# Fitting a helical minibinder to a YbjN domain

A phenylalanine stands out on one helix of this target, a YbjN domain-containing protein from Acidimicrobiales. Beside it lie more nonpolar side chains and a loop bearing an aspartate and an arginine. Every structure and binding verdict here comes from computation rather than experiment.

Target sequence: MGDNENDAIDLEHSNGWLAFEMLGTLLEEEEFHPEQLSGTTAYRFGVSGTNGQFRVVAHCNVELEQLYVYVLTDVRVPEPRRGAVAELIARANYGMRIGNFELDMRDGEVRYKSSLDFEHNELTPSLVHNAMMPALATMDRYFAVVMSVAFGSVSPADAITVLEPAPQVPADEFAAEEFPAEEFDDEGFDDDELLDDEFPEFELGEADVSDDASTDTAEDDHPAED

Starting binder, 82 residues: MEDIESLRDAVEVFREFFPRYGPLFEELIDALEDGEDEFEDELERLAEEHGLSPEERREFKQEARNLRAFATVFRRRLRRRR

The two are predicted to dock like this:
């Protein structure tokens, strides 16, 4: 029992707690006006995208040294359409490099989750941005497609084709191009080519989604809890 | 600010999914058109005025939020149908 107090002192300056404090400072400096969720090491804030209003929950698990970024909406998929949205999500996730959609079959919540493990490493502002911006961009890019399946008559297979010409690299093309079996040691196994093929410029060019200087839109839009 | 015309168009689509709340959605839109209250405040007021149970209140509010999101995303398409 007495030894635990020394461990508690170390925990207050632990890598996880420093990361949690940095996360809050970063979000405030970016003018997201984050709100710490009571009794947690998570922040919540709102973001306006092209296709909708989203809430972000950024949770720093201080004990495990992990960051979880959730992009949330007010939408809940009606039960009869949850199967179709589940298929849509499976199709959409297949090519994603950073994060994935999730559907809670119990209540119809669709969210985008991006996470990373920073154990034994400093959580930097760049790591946070790299986890968060693709999630925001992807949710915003797919949101209209999700809504068309959830509330329209559009099949998941048809709905996903609206996005197919721009962002996705077919798995066969990706696998065949990226990893030739031949004996070469070209370090140009080329992450840049894959990134260019899978992430059209919008994910990189959307670095300002969070810093759109419209801090006013993040305030007061959502007084009610979700 | 809410786009009243998009909300009206969205109600017609949503009647197929949630016919029980159609009249309440119409009342919501009329109240929002008057510009007197915020979206969430009107949801609470209508739920109390119509005596909705706690479960019905949660369902009504959720479907109204779905309606708003739908109207926002498909604003251009809904206007063409008018």
């Amino acid at each position: 029992m007495g030894d635990n107090e020394n461990d508690a002192i170390d925990l207050e300056h632990s890598n996880g707690w420093l990361a949690f404090e940095m996360l809050g400072t970063l979000l405030e400096e970016e003018e997201f006006h984050p709100e710490q969720l009571s009794g947690t090491t998570a922040y919540r804030f709102g973001v306006s995208g092209t296709n909708g209003q989203f809430r972000v929950v950024a949770h720093c698990n201080v004990e495990l040294e992990q960051l979880y970024v959730y992009v949330l909406t007010d939408v809940r998929v009606p039960e009869p359409r949850r199967g179709a949205v589940a298929e849509l999500i499976a199709r959409a996730n297949y090519g994603m490099r950073i994060g994935n959609f999730e559907l809670d079959m119990r209540d119809g919540e669709v969210r985008y989750k991006s996470s990373l493990d920073f154990e034994h490493n400093e959580l930097t502002p760049s790591l946070v941005h790299n986890a968060m911006m693709p999630a925001l961009a992807t949710m915003d890019r797919y949101f209209a497609v999700v809504m068309s399946v959830a509330f329209g008559s559009v099949s998941p297979a048809d709905a996903i084709t609206v996005l197919e010409p721009a962002p996705q690299v077919p798995a066969d093309e990706f696998a065949a191009e990226e990893f030739p079996a031949e004996e070469f040691d070209d370090e140009g196994f080329d992450d840049d080519e894959l990134l260019d093929d899978e992430f059209p410029e919008f994910e990189l060019g959307e670095a300002d989604v969070s810093d759109d200087a419209s801090t006013d839109t993040a305030e007061d839009d959502h007084p009610a809890e979700d | 600010m809410e786009d009243i015309e998009s909300l009206r168009d969205a109600v017609e689509v949503f009647r197929e999914f949630f016919p029980r709340y159609g009249p309440l959605f119409e009342e919501l839109i009329d109240a929002l058109e008057d510009g007197e209250d915020e979206f969430e405040d009107e949801l609470e007021r209508l739920a109390e005025e119509h005596g909705l149970s706690p479960e019905e209140r949660r369902e009504f509010k959720q479907e109204a939020r779905n309606l708003r999101a739908f109207a926002t995303v498909f604003r251009r398409r809904l206007r063409r149908r008018r």

That phenylalanine is the target's Phe151. At the start, the binder meets it with Phe14 and Phe17 from helix 1 and with Asn66 and Phe70 from helix 4. Helix 4 also reaches the target's Asp74 and Arg76 on one side, and its Phe143, Ala144, Met147 and Ser148 on the other.

Each step makes several swaps in the incumbent, the best binder so far, and is judged against it.

## Helix 4, from the target's loop to its nonpolar patch

Step 1. How is binding affected by Q62K/R65L/F74Y?

Prediction: very negatively. The binder's Gln62 normally hydrogen-bonds to the backbone of target Asp74, Arg65 rests against that aspartate, and Phe74 covers target Ala144, Met147 and Ser148. Disturbing both ends of the interface may be too much, but the variant cannot be placed reliably, so its new contacts are unknown.

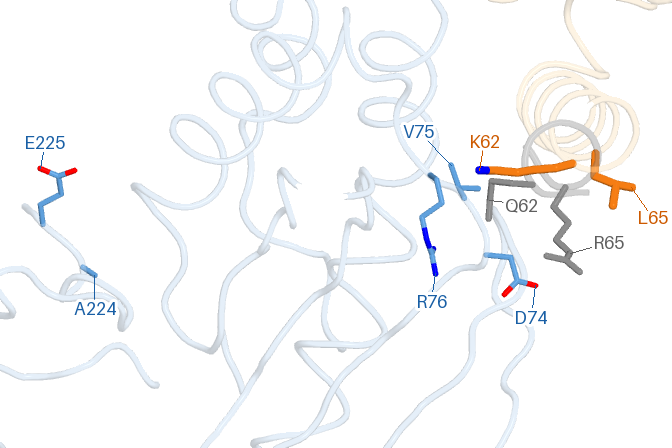
Q62K and R65L near target Asp74, Val75 and Arg76, with old side chains gray, new ones orange and target residues blue. Each close-up shows one of several predicted models, with close polar atoms joined by dashes; the text follows the consensus of the predictions, so the two can differ.

Step 2. Is E40D/R65Q/F70R harmful or helpful?

Prediction: very harmful, apparently. No dependable docking emerges. The binder's Glu40 has no lasting contact to lose, and Gln65 removes a positive charge beside target Asp74. The likeliest culprit is Arg70, which puts a charge where a ring lay against target Met147 and Phe151.

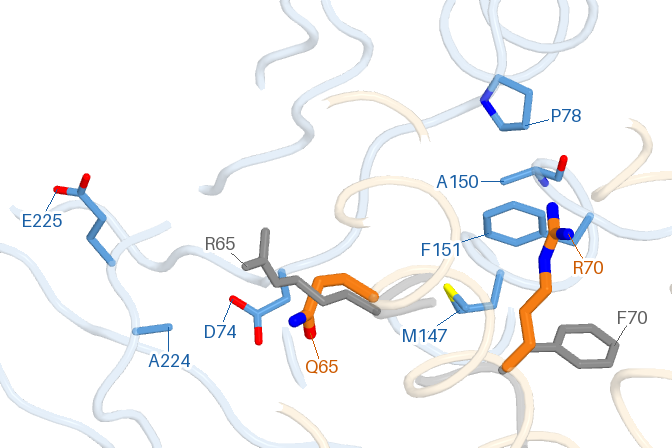
F70R and R65Q overlaid on the earlier pose, near target Asp74, Met147 and Phe151.

Step 3. Is this a worse binder after V13I/Q62N than the incumbent is?

Prediction: yes, it binds far worse, with no trustworthy placement. The binder's Val13 only grazes target Phe151, and isoleucine adds bulk there. Asn62 keeps glutamine's amide on a shorter arm, which may not reach the backbone of target Asp74. Either swap could be responsible.

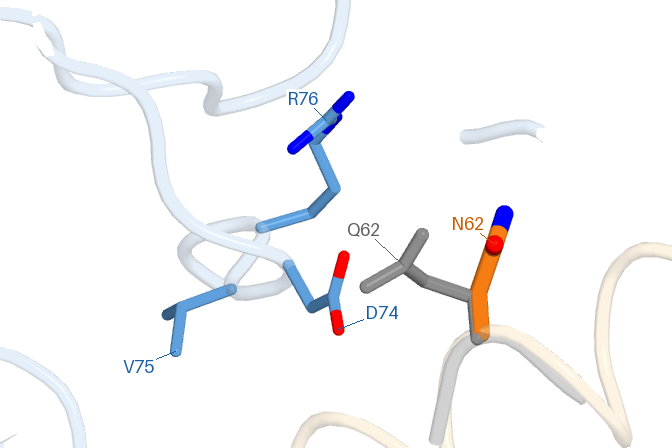
Q62N overlaid on the earlier pose, beside target Asp74, Val75 and Arg76.

Step 4. What does V13I/V73P/F74M do to the strength of the complex?

Prediction: it weakens it greatly, leaving the binder's position uncertain. The binder's Val73 normally sits against target Phe143 and Ala144. Proline lacks the backbone NH that a helix needs, so it plausibly distorts this stretch, though the repeated Ile13 and the loss of the binder's Phe74 ring may contribute.

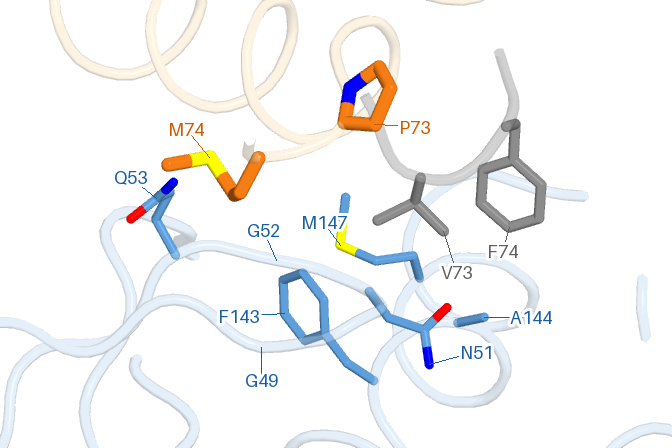
V73P and F74M overlaid on the earlier pose, near target Phe143, Ala144 and Met147.

Step 5. What does E40D/Q62L/F74Y do to the binder's affinity for the target?

Prediction: it lowers it sharply, again without a credible docking. The binder's Leu62 has no side-chain group for hydrogen bonding, and Tyr74 brings a hydroxyl to a largely nonpolar patch. Tyrosine has now appeared in two poor variants, but never alone. The starting design remains the incumbent.

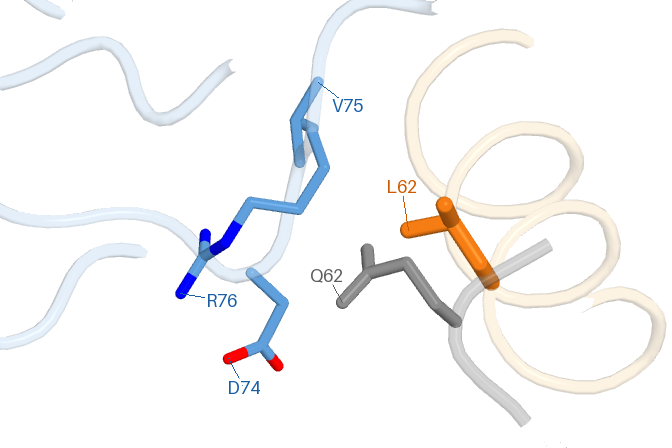
Q62L beside target Asp74, Val75 and Arg76.

## Around the target's Phe151

Step 6. How is binding affected by F17L/Q62V?

Prediction: positively, and both swaps carry forward. The binder's Leu17 still meets target Phe151, so that contact needs no ring. Val62 gives up the hydrogen bond but stays against target Arg76, and the binder's Ala69 gains contact with target Phe143. Losing that hydrogen bond therefore seems insufficient to explain the earlier setbacks.

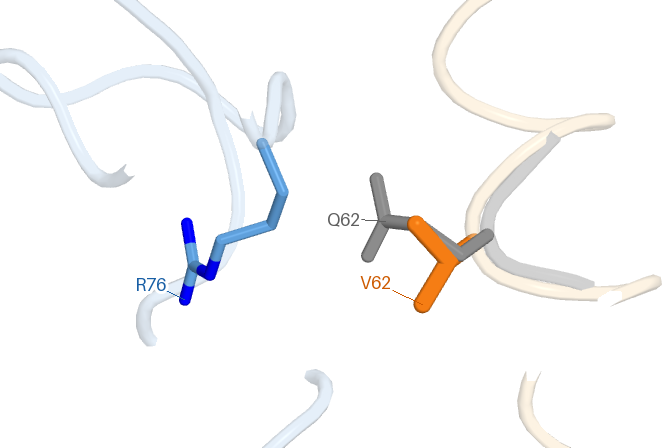
Q62V beside target Arg76, with the old binder overlaid on the new pose.

Step 7. Is F14L/R68H harmful or helpful?

Prediction: harmful, apparently. The binder's Leu14 still touches target Phe151, though with a smaller side chain. In the incumbent, Arg68 forms a salt bridge with target Asp74, and the shorter, mostly neutral histidine holds no contact. The binder's Ala69 also leaves target Phe143. Any of these changes might explain the decline.

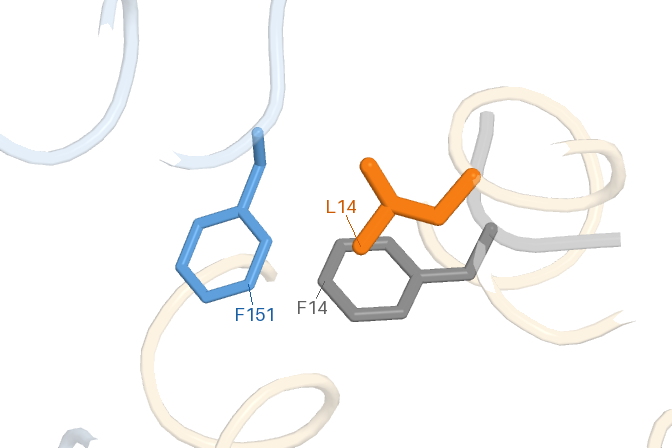
F14L beside target Phe151.

Step 8. Is this a worse binder after F14W/N66D/R80K than the incumbent is?

Prediction: yes, it binds much worse, and cannot be docked with confidence. The binder's Asn66 touches target Phe151 and hydrogen-bonds to the backbone of target Arg76. Aspartate keeps the shape but adds charge and cannot donate a hydrogen bond. Trp14 may also crowd the site, while the binder's Arg80 has no regular partner to lose.

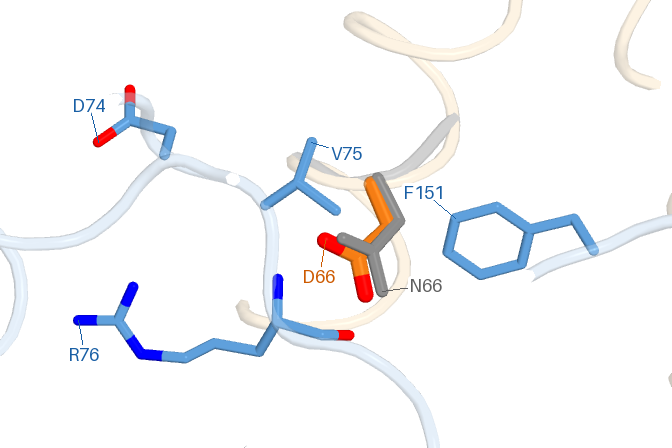
N66D overlaid on the earlier pose, near target Arg76 and Phe151.

Step 9. What does N66Q/F70M/V73L do to the strength of the complex?

Prediction: it weakens it severely, and no reliable arrangement is found. These swaps look conservative, yet each reshapes a contact. The binder's Gln66 moves the amide outward, Met70 replaces a flat ring with a flexible chain, and Leu73 enlarges a residue lodged against target Asn51, Phe143 and Ala144. Shape probably matters here as well as chemistry.

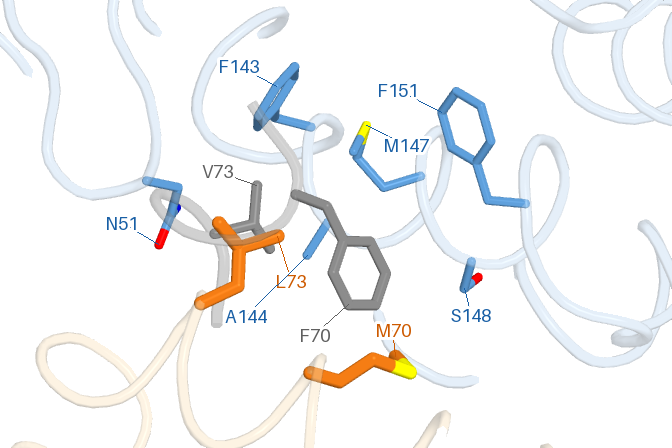
V73L and F70M near target Phe143, Ala144, Met147 and Phe151.

Step 10. What does F14E/V73A do to the binder's affinity for the target?

Prediction: it lowers it. The binder's charged Glu14 only skims target Phe151, and Ala73 keeps target Phe143 and Ala144 but loses Asn51. The binder shifts, and its Phe74 settles back against target Ala144, Met147 and Ser148, apparently too little to compensate. The design from step 6 stays the incumbent.

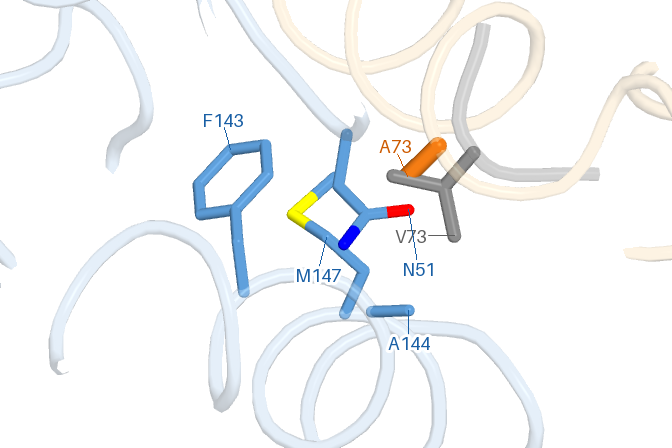
V73A near target Asn51, Phe143 and Ala144, with the old binder overlaid on the new pose.

## The target's Asp74 loop and the rim of the interface

Step 11. How is binding affected by G22A/E38A/V62Q?

Prediction: positively, making this the incumbent. The binder's restored Gln62 again hydrogen-bonds to the backbone of target Asp74 while lying against target Arg76. Ala22 and Ala38 make no lasting contact, though alanine at 22 could steady helix 2, so the credit cannot be assigned. The pose shifts, bringing the binder's Glu36 near the like-charged target Asp74.

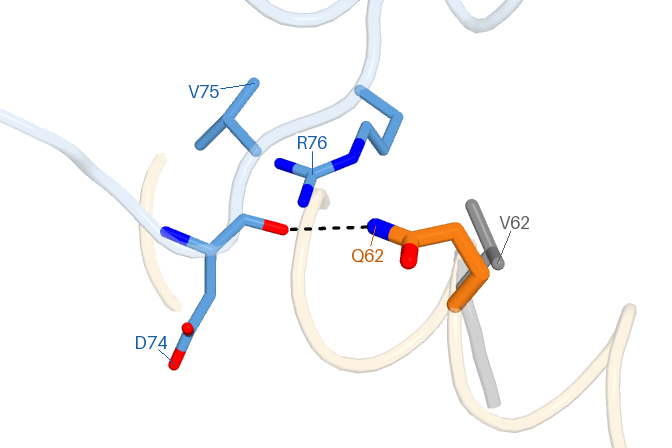
V62Q beside target Asp74, Val75 and Arg76.

Step 12. Is E36N/N66T harmful or helpful?

Prediction: strongly harmful, apparently, with no convincing placement. The binder's Asn36 should ease the repulsion from target Asp74, which throws suspicion on Thr66. The incumbent's Asn66 nestles against target Val75 and Phe151 while bonding to the backbone of target Arg76, and a short, branched threonine may not manage both jobs.

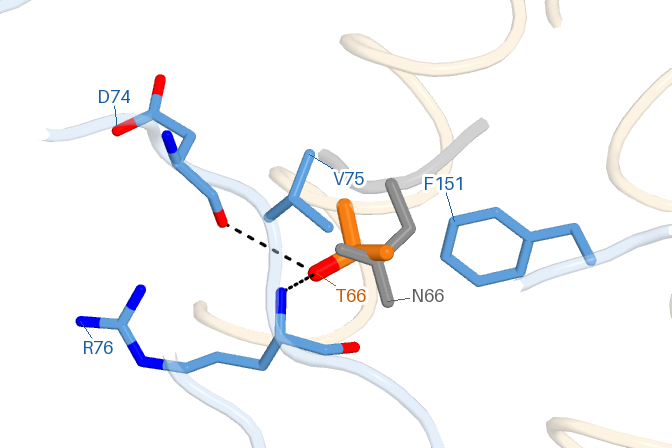
N66T near target Val75, Arg76 and Phe151.

Step 13. Is this a worse binder after R65I/T72S/R76K than the incumbent is?

Prediction: no, it binds better, and all three swaps stay. The binder's Arg65 no longer holds a contact in the incumbent, whereas Ile65 leans against target Asp74, perhaps improving the fit. Position 72 stays clear of the target. The binder's own Arg76 bonded to the backbone of target Gly49, and Lys76 lets that bond go.

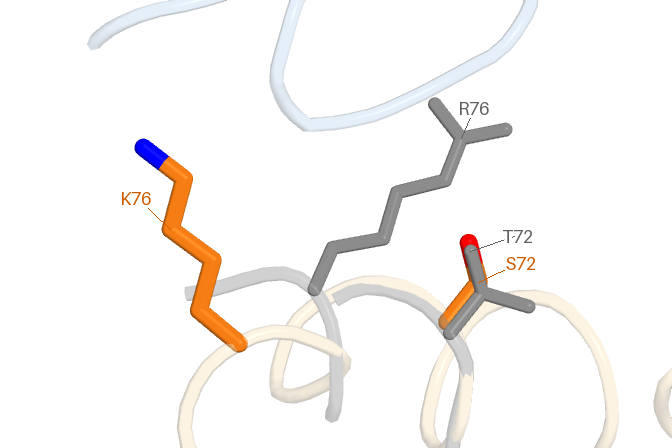
R76K and T72S, with the old binder overlaid on the new pose and no target residue close enough to draw.

Step 14. What does A22G/A38E/S72T do to the strength of the complex?

Prediction: it weakens it, so these reversions are dropped. None of the three positions holds a contact before or after. The binder's Lys76 gains a backbone hydrogen bond with target Thr50, while its Met1 leaves target Ser148. The contacts offer no clear explanation, though glycine may loosen helix 2.

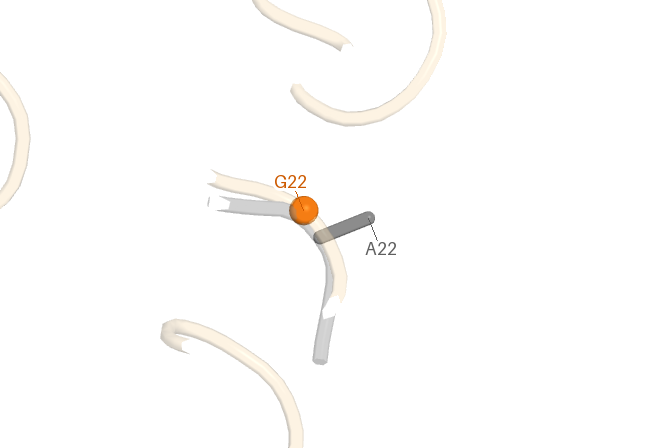
A22G, with no target residue close enough to draw.

Step 15. What does F18Y/E63A do to the binder's affinity for the target?

Prediction: it raises it, and both swaps are kept. The binder's Phe18 rested on target Pro78, whereas Tyr18 merely brushes Pro78 and Phe151. Ala63 gives up glutamate's faint contact with that same pair. The pose shifts, and the binder's Met1 leaves target Ser148. Removing a charge beside nonpolar residues may help, but the contacts do not account for the gain.

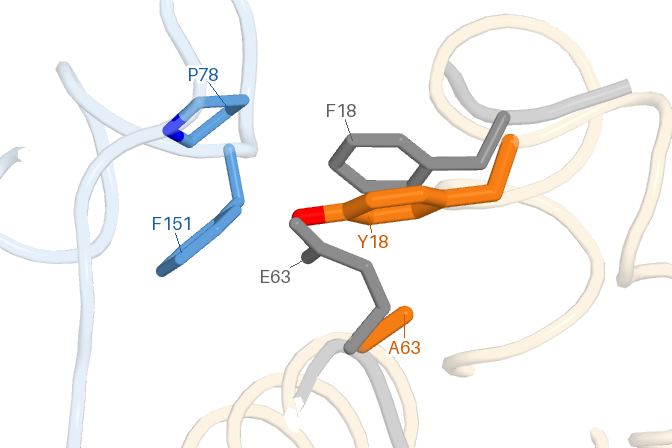
F18Y and E63A near target Pro78 and Phe151, with the old binder overlaid on the new pose.

## What this target wants

The design from step 15 is the best overall, predicted to bind far better than the start and with a confidently modelled interface. It carries F17L/F18Y/G22A/E38A/E63A/R65I/T72S/R76K.

Final binder: MEDIESLRDAVEVFRELYPRYAPLFEELIDALEDGEDAFEDELERLAEEHGLSPEERREFKQAAINLRAFASVFRKRLRRRR

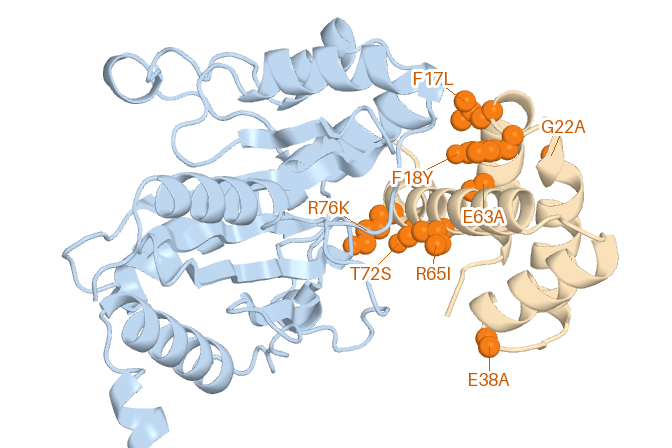
The final complex, target pale blue and binder pale orange, with side chains that differ from the start as orange spheres.

The predictions favor nonpolar cover for the target's Phe151, supplied by the binder's Phe14, Leu17 and Phe70, with Phe70 also reaching target Met147. They favor a compact valine at binder position 73, against target Phe143 and Ala144.

Along the target's loop, they favor amides that reach the backbone: the binder's Asn66 for target Arg76 and Gln62 for target Asp74. Position 62 also tolerates valine, whereas every variant that changes Asn66 fares far worse. The binder's Ile65 adds contact with target Asp74, and its Lys76 bonds to the backbone of target Thr50 in the final model.

Since no swap is tested alone, the warnings are inferences. The predictions argue against charge at binder positions 14, 66 and 70, against proline within helix 4, and against even modest changes of shape at 14, 66, 70 and 73.